A tyrosine stands out on a helix of the target, with arginines and leucines nearby. The target is a transglycosylase SLT domain-containing protein from the Patescibacteria group, and the binder is a nanobody. Nobody measured binding here: all structures and outcomes are computed predictions.

Target sequence: MVARTAPQLTPPAELSVSPEEVPQPVPARQRTPVDTEAIVRAYFADIPVMIDIAYCESRFTHYLPSGSALRGHIVPTDIGVMQINEYYHGDAARRLGLDLHTLEDNLAYARYLYTRQGTQPWYPSEHCWRRTLAAGS

Starting nanobody: QVQLVQSGGGLVQAGGSLRLSCAASVRHLGRFVTGWYRQAPGKQRELVADILPDGSTNYADSGKGRFTISRDNAKNTVYLQMNRLKPEDTAVYYCHAYDLYDPELDAWGQGTQVTVSS

Numbering is sequential along each chain, not an antibody scheme. Each mutant edits the best nanobody so far, called the template, and is compared with it.

## Mutant 1

Q: What happens on changing aspartate 54 to tryptophan in CDR2 and proline 103 to tryptophan in CDR3?

A: The pair is predicted to impair binding severely. Asp54 grazes target Arg95, and Pro103 grazes target Tyr43, Asp46 and Arg111. The mutant cannot be placed reliably, so crowding by either large ring is only a guess. The template stays.

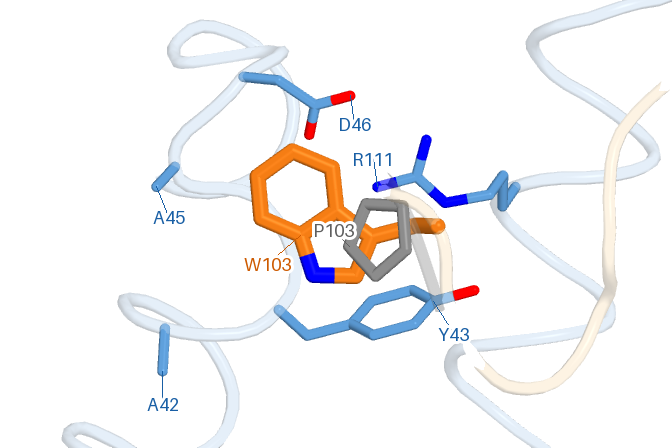
Proline 103 to tryptophan, laid onto the template's pose near target Tyr43, Asp46 and Arg111, with the old side chain gray, the new one orange and target residues blue. Only one of the repeated predictions is pictured each time, with dashes for its possible hydrogen bonds; the text follows the consensus of the predictions, so the two can differ.

## Mutant 2

Q: How about aspartate 54 to tyrosine, with leucine 100 to isoleucine in CDR3?

A: These edits are predicted to impair binding greatly, and are dropped. Leu100 nestles against target Leu96, Ala108 and Tyr112, while its backbone hydrogen-bonds to target Tyr43. With no trustworthy pose for the mutant, neither edit can be singled out.

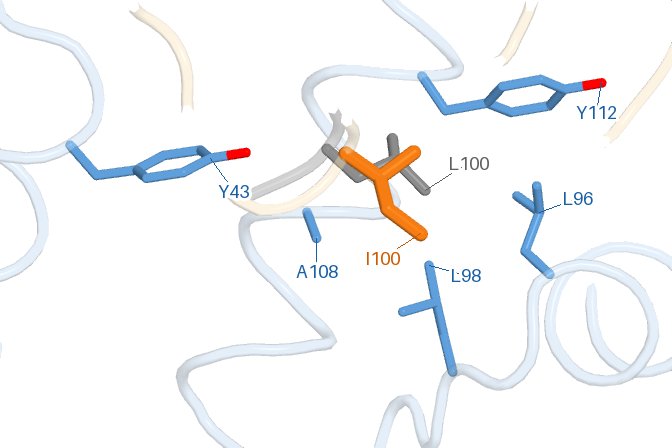
Leucine 100 to isoleucine, with target Tyr43, Leu96, Ala108 and Tyr112.

## Mutant 3

Q: And asparagine 58 to glutamine in CDR2, with leucine 100 to threonine?

A: Predicted binding is again badly impaired, so the template stands. Asn58 only brushes target Arg95, Tyr112 and Arg116. Small, polar threonine may fill leucine's greasy niche poorly, but the mutant's placement is too uncertain to tell.

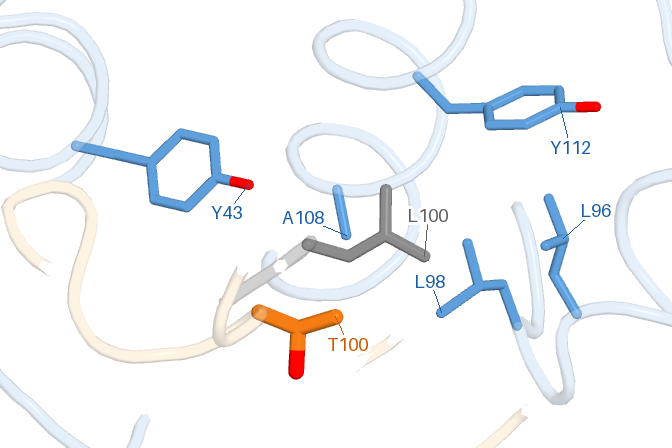
Leucine 100 to threonine, with target Tyr43, Leu96, Ala108 and Tyr112.

## Mutant 4

Q: What follows from aspartate 54 to asparagine, with tyrosine 98 to glutamine in CDR3?

A: This mutant is predicted to improve binding and becomes the template. Asn54 hydrogen-bonds to the backbone of target Arg95, plausibly because its amide can donate where aspartate cannot. Gln98 keeps tyrosine's packing against target Thr115 and adds a hydrogen bond. Nanobody Asp50 also gains one to target Tyr112. Either edit could be responsible.

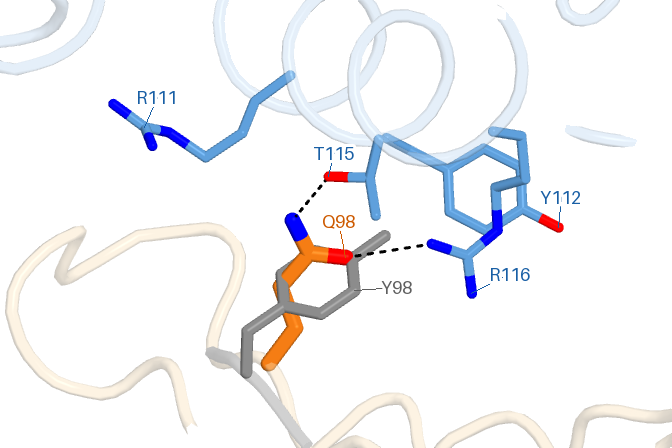
Tyrosine 98 to glutamine, with target Arg111, Tyr112, Thr115 and Arg116.

## Mutant 5

Q: Suppose we change leucine 52 to tyrosine in CDR2, and asparagine 54 to aspartate?

A: The model predicts heavily impaired binding, and we keep neither. Leu52 rests against target Arg95, Leu96 and Tyr112. Tyrosine retains the first two contacts and hydrogen-bonds to the third, while Asp54 loses the bond to Arg95's backbone. That loss, the bulkier ring or both may be the cause.

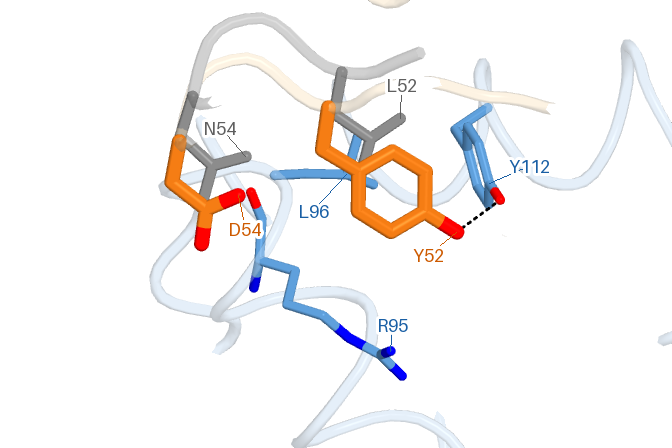
Leucine 52 to tyrosine and asparagine 54 to aspartate, with target Arg95, Leu96 and Tyr112.

## Mutant 6

Q: What does tyrosine 101 to arginine do in CDR3?

A: It is predicted to improve binding, giving a new template. Tyr101 leans on target Leu98 and hydrogen-bonds to target Asp105. Arginine forms a salt bridge with Asp105 and bonds to the backbone of target Gly97, so a long, positive donor seems to suit this spot. Nanobody Trp108 also meets target Thr115, although nanobody Asp106 nears the like-charged target Asp46.

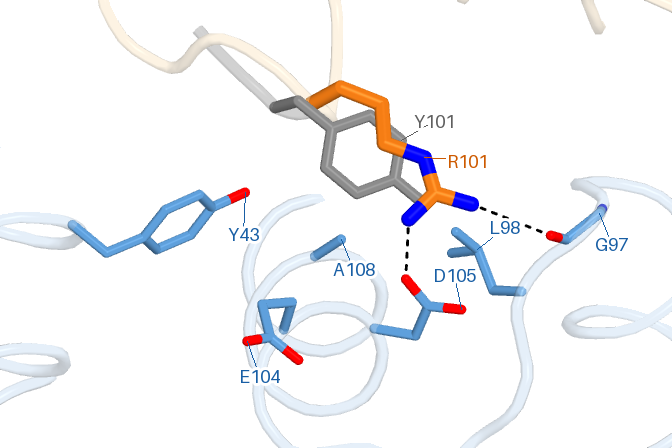
Tyrosine 101 to arginine, with target Gly97, Leu98 and Asp105.

## Mutant 7

Q: How do aspartate 50 to lysine in CDR2 and leucine 100 to asparagine fare?

A: Together they are predicted to impair binding sharply, and are discarded. Asp50 bonds to target Tyr112 and pairs with target Arg116, which lysine might repel. Asparagine meanwhile brings polarity to leucine's hydrophobic niche. No dependable pose emerges to check either idea.

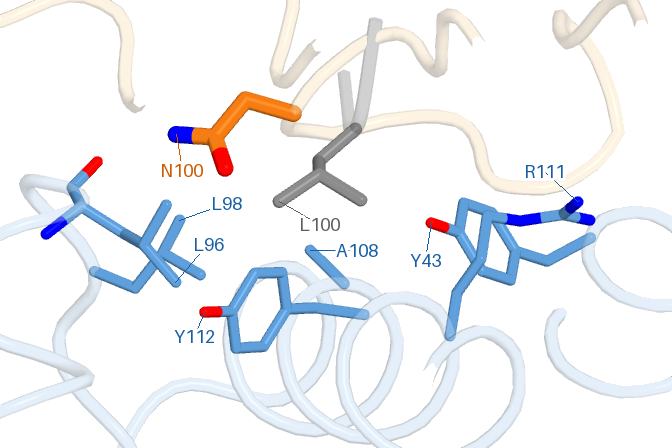
Leucine 100 to asparagine, laid onto the template's pose near target Tyr43, Leu96 and Tyr112.

## Mutant 8

Q: What about proline 103 to leucine and aspartate 106 to lysine, both in CDR3?

A: Binding is predicted to be much impaired, and the template remains. Lys106 trades aspartate's salt bridge to target Arg111 for one to target Asp46, but now faces Arg111's like charge. Leu103 keeps proline's contact with target Tyr43 and adds Arg111, yet may loosen the loop. Nanobody Trp108 leaves target Thr115.

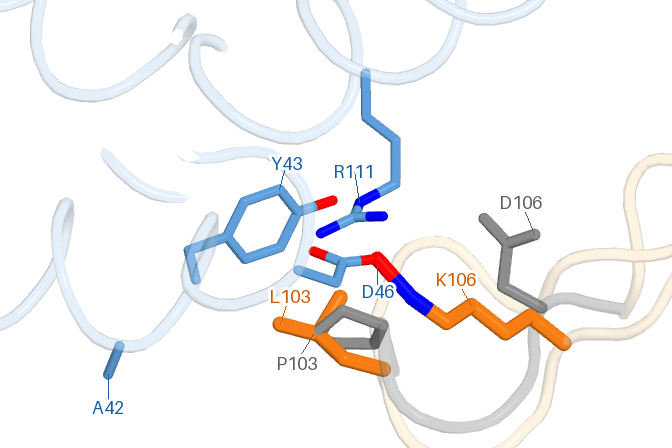
Proline 103 to leucine and aspartate 106 to lysine, with target Tyr43, Asp46 and Arg111.

## Mutant 9

Q: Where do proline 53 to glutamate in CDR2 and aspartate 106 to threonine lead?

A: They are predicted to impair binding markedly and are set aside. Pro53's light touch on target Leu96 disappears, and neither new residue holds a lasting contact. Thr106 escapes repulsion from target Asp46 but forfeits the possibly more valuable salt bridge to target Arg111. Nanobody Asn58 also loses a hydrogen bond to target Arg95.

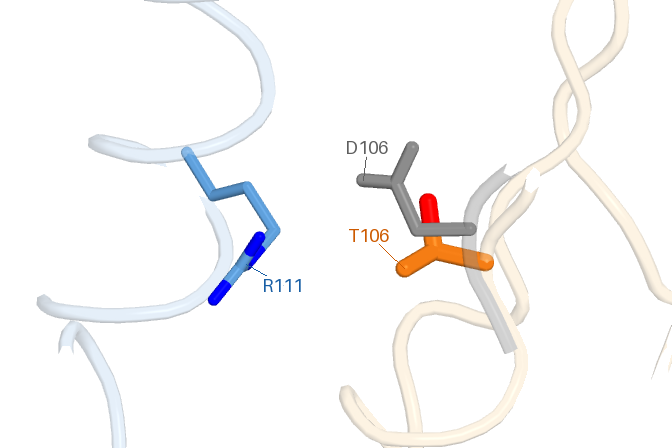
Aspartate 106 to threonine, with target Arg111.

## Mutant 10

Q: What does leucine 100 to isoleucine do alone?

A: Even alone, it is predicted to impair binding severely, so leucine stays. Isoleucine keeps target Tyr112 and picks up target Leu98, but loses Leu96, Arg111 and the backbone bond to Tyr43. These isomers are similarly hydrophobic, so branching next to the backbone probably spoils the fit.

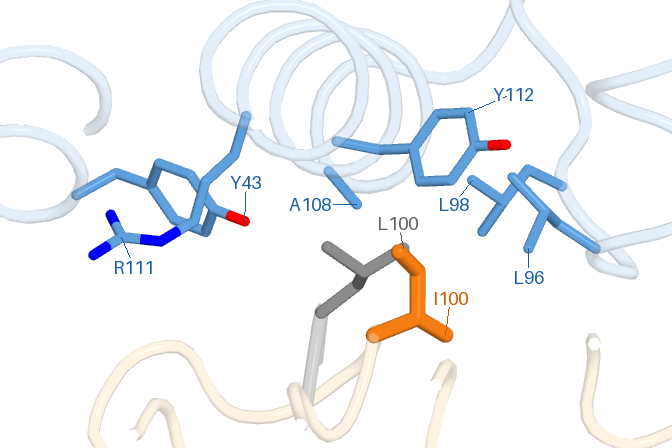
Leucine 100 to isoleucine, with target Tyr43, Leu96, Leu98 and Tyr112.

## Mutant 11

Q: And leucine 100 to methionine?

A: This is predicted to impair binding, though less drastically, and is not kept. The unbranched chain lies against target Leu96, Leu98 and Ala108, giving up Arg111, Tyr112 and the backbone bond to Tyr43. The niche appears to favor leucine's particular shape.

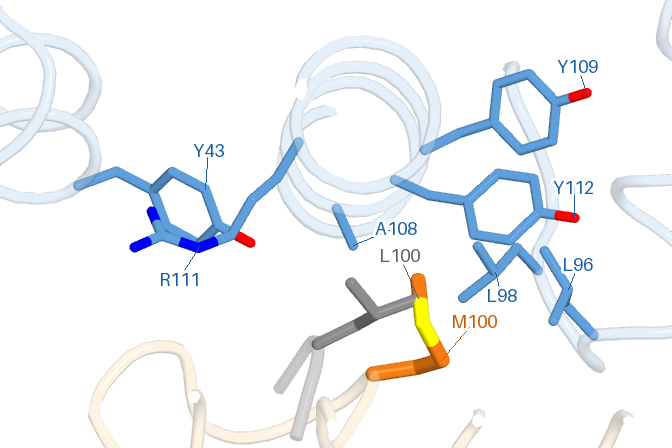
Leucine 100 to methionine, with target Tyr43, Leu96, Leu98 and Ala108.

## Mutant 12

Q: What comes of histidine 28 to aspartate and threonine 34 to serine, both in CDR1?

A: The pair is predicted to improve binding, and both enter the template. Neither position touches the target consistently, before or after, so the contacts do not explain the gain.

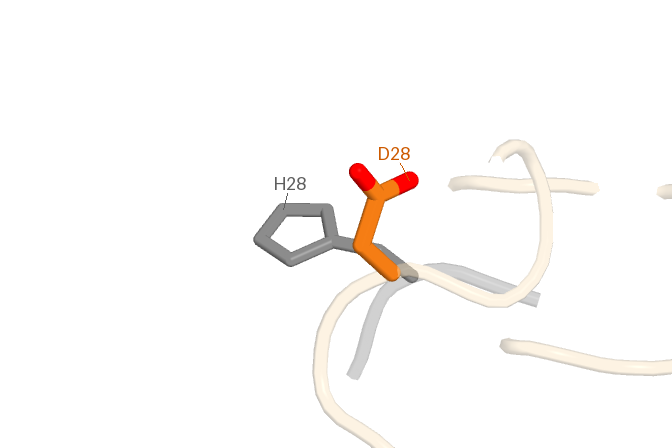
Histidine 28 to aspartate, with no target residue close enough to draw.

## Mutant 13

Q: What if we combine aspartate 50 to serine with asparagine 58 to aspartate?

A: Predicted binding is impaired, and the template is unchanged. Ser50 hydrogen-bonds to target Arg116 in place of aspartate's bond to target Tyr112. Asp58 forms a salt bridge with Arg116, where asparagine merely skims target Arg95 and Tyr112. The new bonds may not compensate for the one lost.

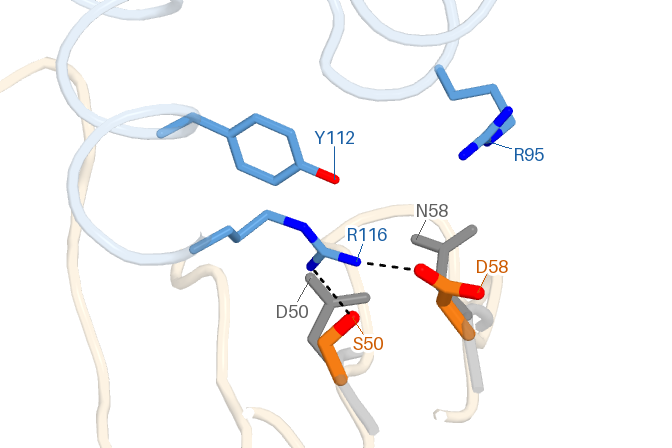
Aspartate 50 to serine and asparagine 58 to aspartate, with target Arg95, Tyr112 and Arg116.

## Mutant 14

Q: How do glutamine 98 to valine and aspartate 102 to valine behave in CDR3?

A: They are predicted to improve binding and are carried forward. Val98 gives up glutamine's hydrogen bond to target Thr115 and just grazes target Arg111. Position 102 has no stable contact either way. The benefit may be indirect, since framework Tyr37 now rests on target Arg116 and nanobody Pro103 on Arg111.

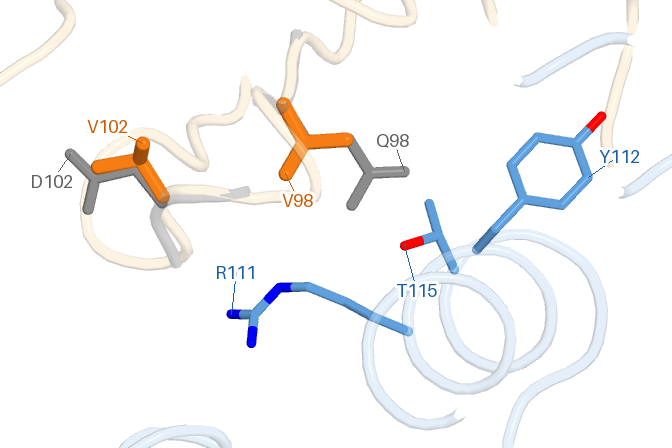
Glutamine 98 to valine and aspartate 102 to valine, with target Arg111, Tyr112 and Thr115.

## Mutant 15

Q: What about valine 33 to serine in CDR1, with valine 98 to glutamine?

A: The prediction is strongly impaired binding, so both valines stay. Ser33 swaps packing on target Tyr112 for a hydrogen bond to target Arg116, which loses its contact with nanobody Tyr37. Gln98 lies against target Arg111. Earlier templates tolerate glutamine, making serine the likelier cause, though it is not tested alone.

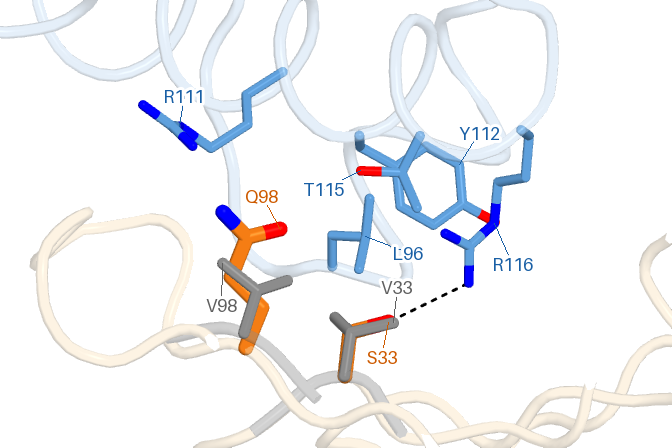
Valine 33 to serine and valine 98 to glutamine, with target Arg111, Tyr112 and Arg116.

## Mutant 16

Q: What happens with valine 98 to tryptophan and leucine 100 to aspartate?

A: These edits are predicted to impair binding profoundly, and neither is adopted. Tryptophan adds bulk beside target Arg111, and aspartate puts charge where leucine meets target Leu96, Ala108 and Tyr112. Either could be costly, but no credible pose is available.

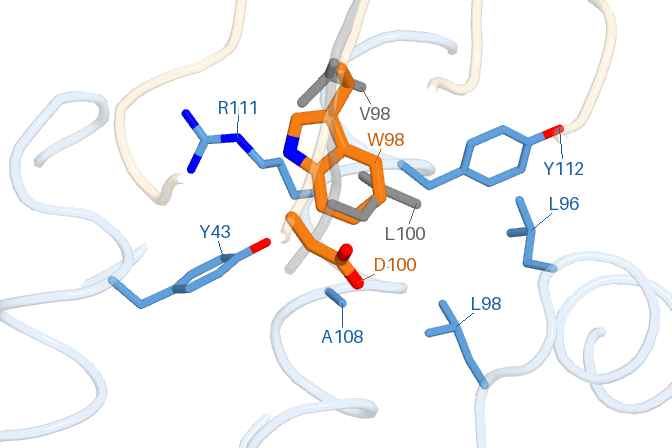
Valine 98 to tryptophan and leucine 100 to aspartate, laid onto the template's pose near target Leu96, Arg111 and Tyr112.

## The resulting design

Mutant 14 is the best overall, with a confidently modelled interface and far better predicted binding than the start. It carries the new residues Asp28, Ser34, Asn54, Val98, Arg101 and Val102.

Final nanobody: QVQLVQSGGGLVQAGGSLRLSCAASVRDLGRFVSGWYRQAPGKQRELVADILPNGSTNYADSGKGRFTISRDNAKNTVYLQMNRLKPEDTAVYYCHAVDLRVPELDAWGQGTQVTVSS

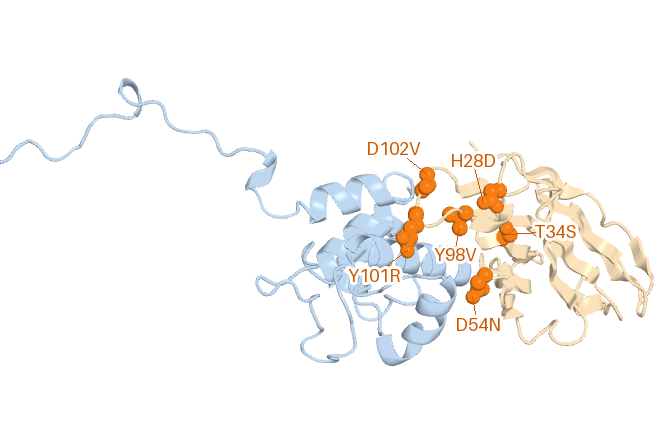
The final complex, with the target pale blue, the nanobody pale orange and side chains that differ from the start as orange spheres.

## What the target wants

The predictions favor a hydrophobic center, with nanobody Val33, Leu52 and Leu100 gathered around target Tyr112. Leu100 also contacts target Leu96, Ala108 and Arg111 and bonds through its backbone to Tyr43. Even isoleucine and methionine fall short there.

Around this center, they favor matched polar partners. Nanobody Arg101 pairs with target Asp105, Asp50 with target Tyr112 and Arg116, and Asp106 with target Arg111. Nanobody Asn54, Ser56, Thr57 and Asn58 hydrogen-bond to target Arg95, while framework Tyr37 and Trp108 cover target Thr115.

Above all, the predictions argue against replacing Leu100. Less certainly, because these edits come in pairs, they discourage reversing the charge at 50 or 106, putting large rings at 52 or 54, making 33 polar, and removing the prolines at 53 and 103.